The target was a NUDIX hydrolase from the Terrabacteria group: MAKSLRIRPIALAAVRRGDDLLVYEGVDRVSDRRIFRPLGGGVEFGERAVEAVHRELREELGAELTNVSLLGVLENVFQWEGRPHHEIAFVFAADLVDASFYARDELGKVLDANDEVSWQPISRFTDADPSTPQLLPPGLLPLLSG

The starting design was a 69-residue minibinder: SREEERAAALAEAEELIEQGRAKKAIRFIHDFPQSPEEKALLGDILKEILEENGIMAFDTRRLFERLFQ

The site on the target combined a largely hydrophobic patch of strand residues (Y24, I35, F78, W80, L136) with arginines (R6, R8, R37) and an acidic region (E44, E56, E59, E60, D112, D115). All structures and effects on binding described here were computed, so they are plausible estimates and not measurements.

## Round 1: G20F

With G20F, the binder was predicted to bind far less avidly than its parent sequence, the starting design. G20, in the loop after binder helix 1, had only grazed target V43 and E44, and the variant could not be placed reliably. The turn may need glycine's small size or flexibility.

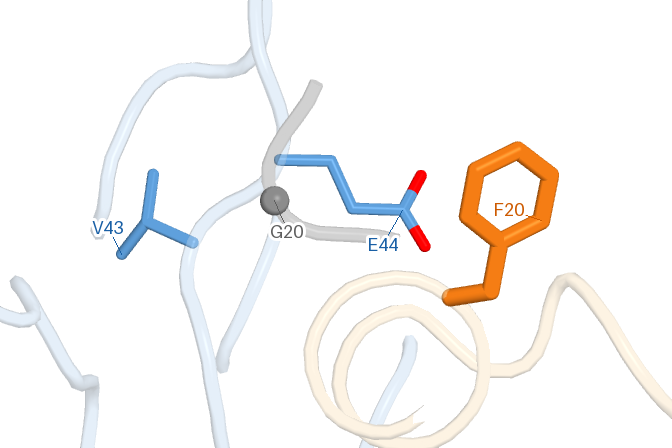
G20F laid onto the parent's pose, with the old residue gray, the new one orange and target V43 and E44 blue. In every panel, a dashed line is a polar contact in that particular model; the discussion ignores those that don't recur across predictions.

## Round 2: I55L

The I55L variant showed poorer predicted binding. I55, in the loop before binder helix 4, rested against target R6, whereas leucine reached R8 as well. The added contact did not explain the decline.

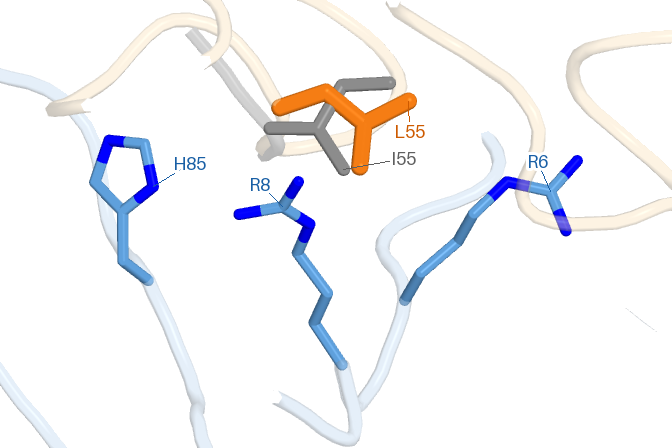
I55L with target R6, R8 and H85.

## Round 3: F58D/R62K

F58D/R62K left the design a much weaker binder in the prediction, with no dependable placement. Binder loop residue F58 had nestled among target I35, F78, W80 and L136, while R62 in helix 4 had formed salt bridges with target E60 and D115. A charge in the hydrophobic patch was a likely cause, though neither replacement was tried alone.

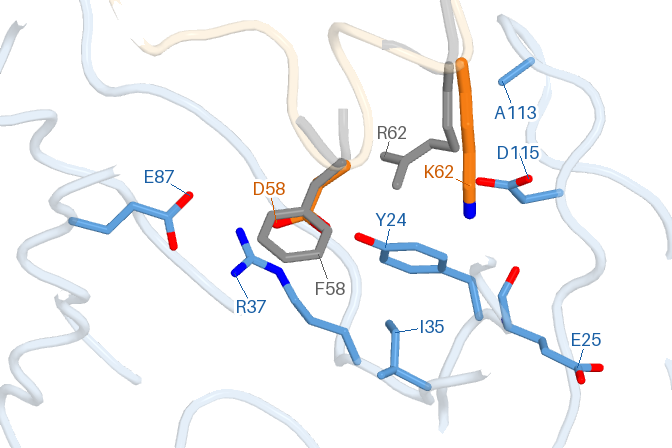
F58D/R62K laid onto the parent's pose, near target Y24, I35, R37 and D115.

## Round 4: Q19E

The computed verdict on Q19E was a neutral change, and it was not kept. This helix 1 position lost its packing against target F45 but retained the hydrogen bond between their backbones, which needs no particular side chain.

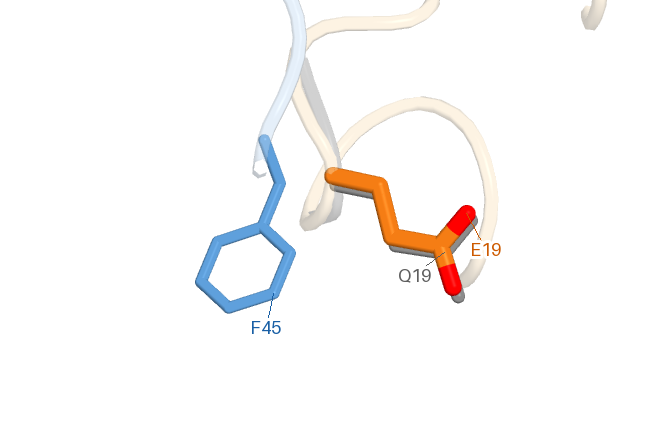
Q19E beside target F45.

## Round 5: N53R/E65D

Following N53R/E65D, the target was expected to be bound better, and the variant became the parent sequence. In binder helix 3, R53 kept the backbone hydrogen bond and packing with target R6, gave up asparagine's side-chain hydrogen bond and reached target S4. In helix 4, D65 preserved the salt bridge to target R29. Packing against target M1 and E81 was lost elsewhere, and neither replacement could be credited separately.

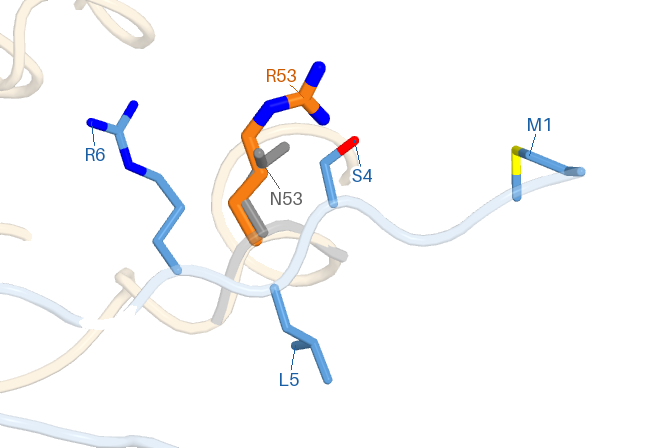
N53R with target M1, S4, L5 and R6.

## Round 6: R61K/D65A

With R61K/D65A, the modelled binder held the target less avidly than the new parent sequence did. In helix 4, K61 still paired with target E81, but A65 could not form the salt bridge to target R29. That loss may have contributed.

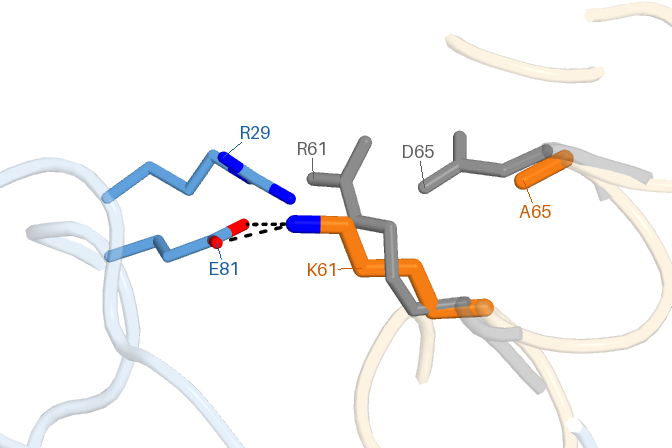
R61K/D65A with target R29 and E81.

## Round 7: R21K

The R21K variant showed essentially unchanged predicted binding and was not adopted. Lysine in this binder loop still lay against target E44 but lacked arginine's salt bridge, suggesting that the bridge added little.

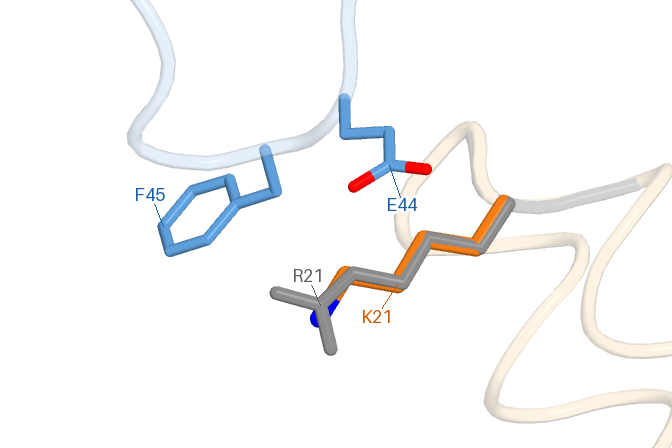
R21K beside target E44 and F45.

## Round 8: R62N

R62N made the design a stronger binder in the prediction and was carried forward. In the parent sequence, R62 of helix 4 by now only brushed target Y24, D112 and A113. The shorter asparagine settled against target A113 and hydrogen-bonded to D115, apparently a closer fit to that loop. Binder R27 also gained a salt bridge to target D112, and binder A57 gained contact with target H85.

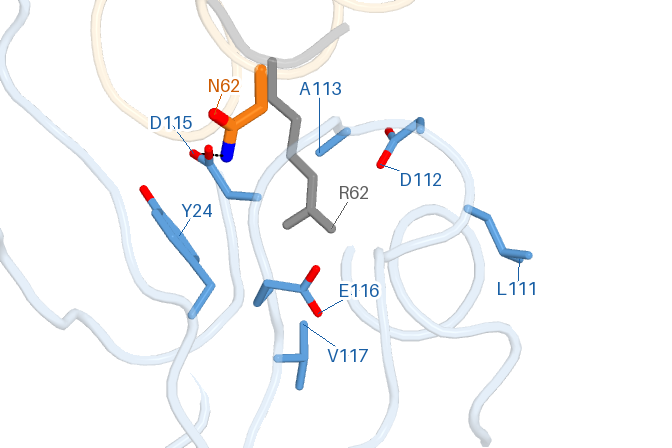
R62N with target Y24, D112, A113 and D115.

## Round 9: K23R

K23R amounted to a large predicted setback. K23 in binder helix 2 had paired with target E56, E60 and D112. Arginine exchanged D112 for E59 and approached the target's positive R55, while binder T60 lost its hydrogen bond to target R8. The bulkier group may have fitted poorly despite its unchanged charge.

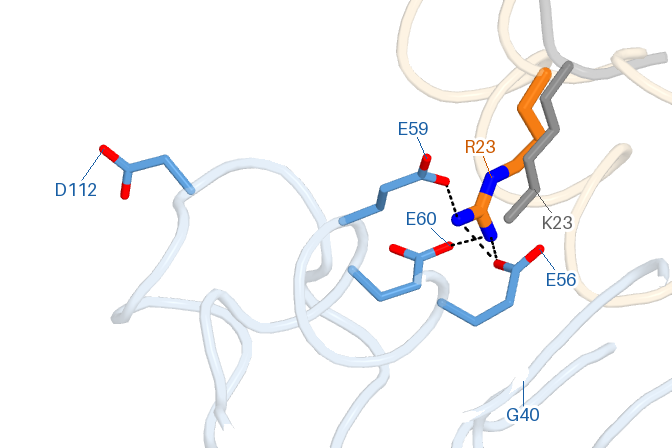
K23R among target E56, E59, E60 and D112.

## Round 10: F58I/L63Y

After F58I/L63Y, the target was expected to be bound far worse than by the parent sequence. Binder I58 no longer reached target I35 and L136, probably underfilling the patch. In helix 4, Y63 lost leucine's contact with target D112 and only skimmed E59 and E60. Either replacement could have been responsible.

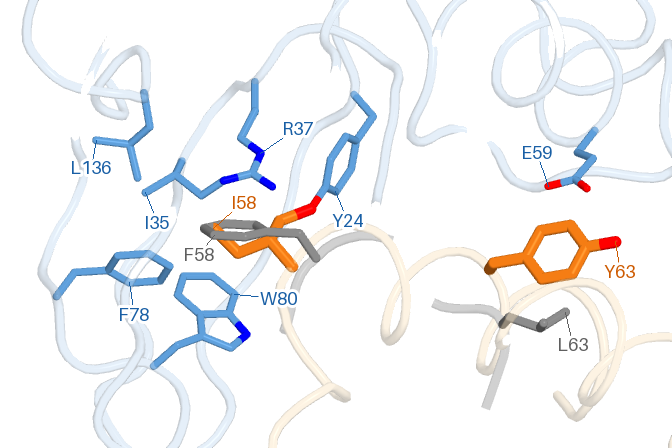
F58I/L63Y with target I35, E59, F78, W80 and L136.

## Round 11: Q19I/R61Y

With Q19I/R61Y, predicted binding was much less avid. Binder I19 kept the backbone bond to target F45, but Y61 found no lasting partner where arginine had paired with target E81. The bond from binder T60 to target R8 also disappeared. The contacts pointed toward position 61, whose effect was not isolated.

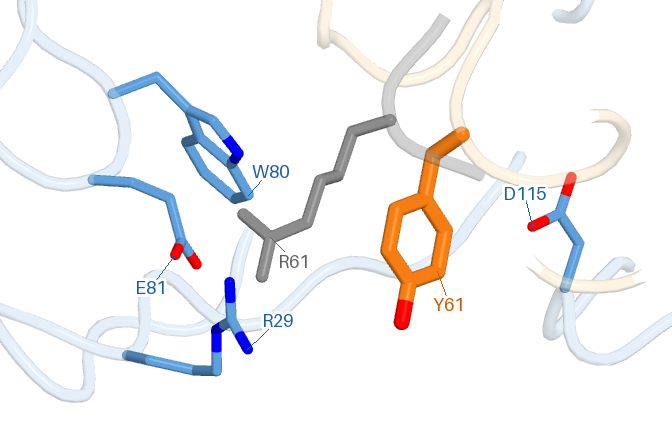
R61Y with target R29, W80, E81 and D115.

## Round 12: I55V/L63M

The I55V/L63M variant showed far poorer computed binding. The smaller V55 in the binder loop touched target R6 but no longer R8, which isoleucine reached in this parent sequence. Binder M63 lost the contact with target D112, so looser packing at both positions may have added up.

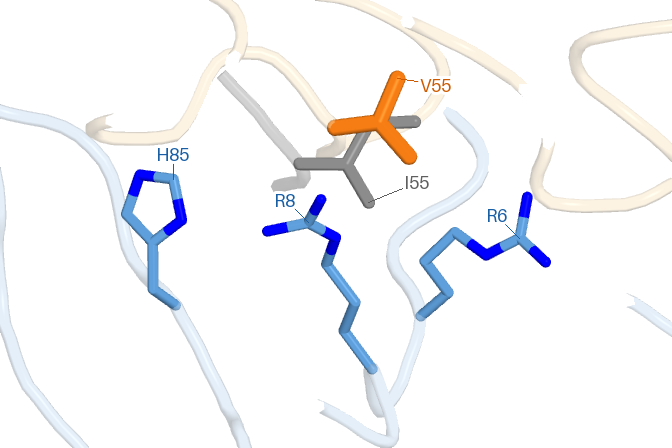
I55V with target R6, R8 and H85.

## Round 13: Q19E

Q19E, now on the updated parent sequence, left an about equally good predicted binder and again was not kept. The backbone bond to target F45 persisted, as in round 4.

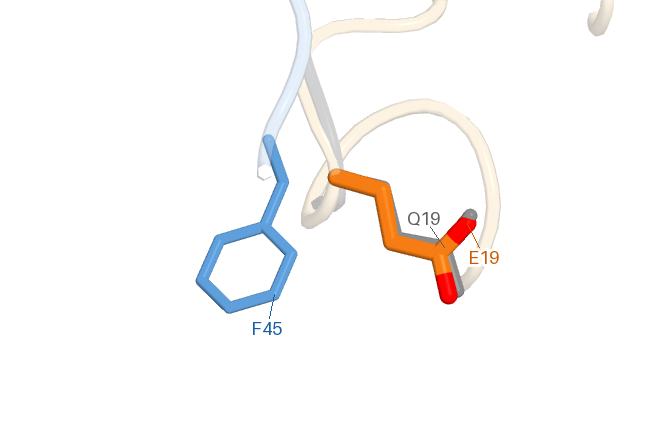
Q19E next to target F45.

## Round 14: K24G/F58Y

The modelled result for K24G/F58Y was a major setback, with no trustworthy bound arrangement. Glycine removed the side chain that had paired with target E44 and may have destabilized binder helix 2. Tyrosine added a hydroxyl to the binder ring that had occupied the hydrophobic patch. The two effects could not be separated.

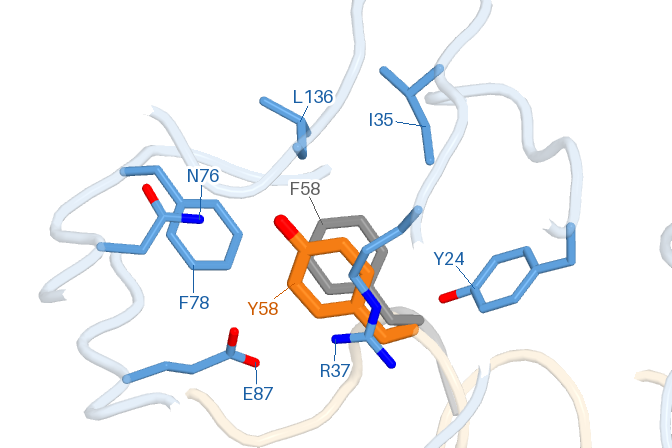
F58Y laid onto the parent's pose, near target Y24, I35, F78 and L136.

## Round 15: R21Y/N62T

Following R21Y/N62T, the target was predicted to be bound much worse. Binder Y21 traded the salt bridge with target E44 for a hydrogen bond to the F45 backbone, and binder T62 lost asparagine's hold on target A113 and D115. Binder A57 also left target W80 and H85. Since R21K had shed the same bridge harmlessly, N62T or tyrosine's bulk seemed a likelier cause.

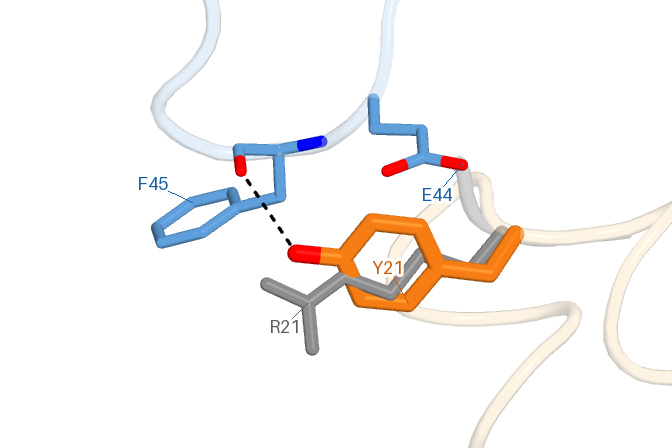
R21Y beside target E44 and F45.

## Round 16: D59Q

With D59Q, the binder was expected to bind far less avidly. D59 in helix 4 had formed salt bridges with target R8 and R37 and lain against G41. Neutral glutamine bonded to target Y24 instead, and binder T60 lost its bond to target R8. The negative charge probably mattered, even with target E56 nearby.

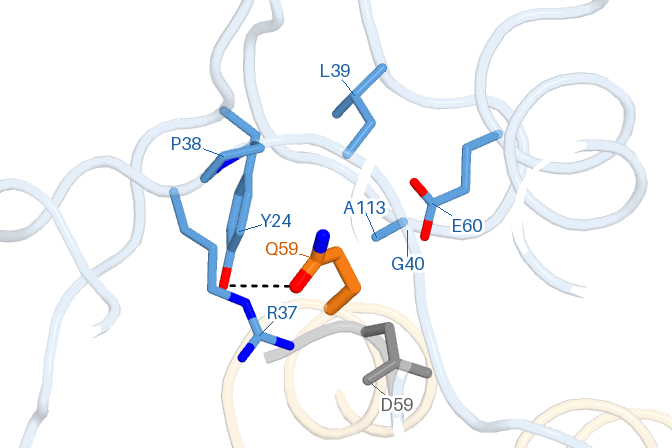
D59Q with target Y24, R37, G40 and E60.

## Round 17: R21K/E48S

The R21K/E48S variant showed about the same predicted binding and was not retained. Binder K21 again lacked the salt bridge to target E44, and S48 in helix 3 lost the one to target R83. Both seemed dispensable.

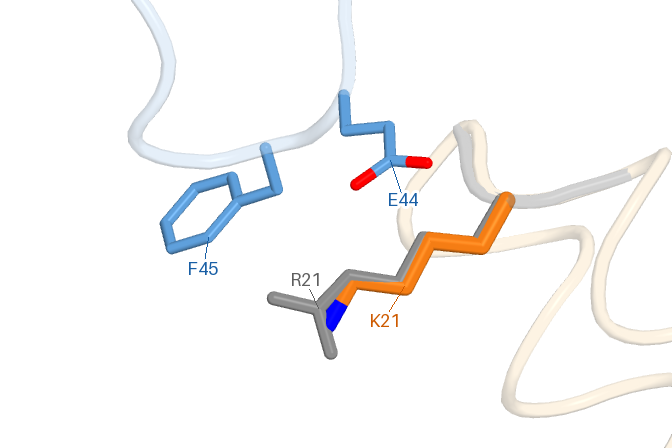
R21K next to target E44 and F45.

## The final design

The best design came from round 8. It carried N53R/R62N/E65D and was predicted to bind far better than the start.

Its sequence was: SREEERAAALAEAEELIEQGRAKKAIRFIHDFPQSPEEKALLGDILKEILEERGIMAFDTRNLFDRLFQ

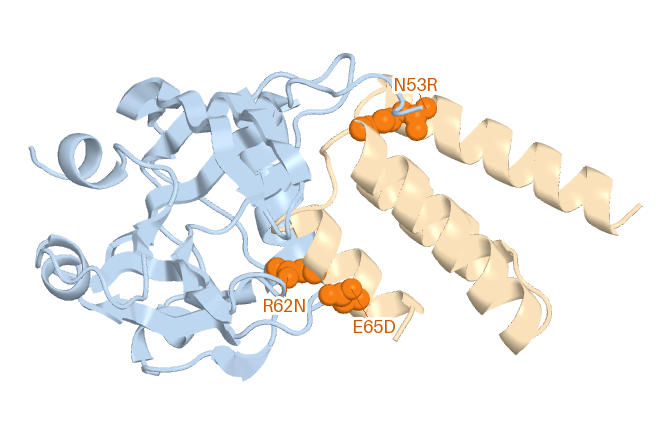
The final complex, with the target pale blue, the binder pale orange and the side chains changed by N53R/R62N/E65D as orange spheres.

## What the target wants

The predictions favored a binder with phenylalanine at 58 in the hydrophobic patch, aspartate at 59 facing target R8 and R37, and lysine at 23 in the acidic region. They also preferred asparagine at 62 against target A113 and D115, glycine at 20 and isoleucine at 55. Binder R53 and D65 were favored as a pair, and support for keeping K24, R61 and L63 came only from combined replacements.

Binder positions 19, 21 and 48 tolerated glutamate, lysine and serine, respectively. The predictions argued against a bulky residue at 20, a neutral one at 59 and probably any charge at 58. They also warned against assuming that similar side chains are interchangeable, since both K23R and I55L weakened modelled binding.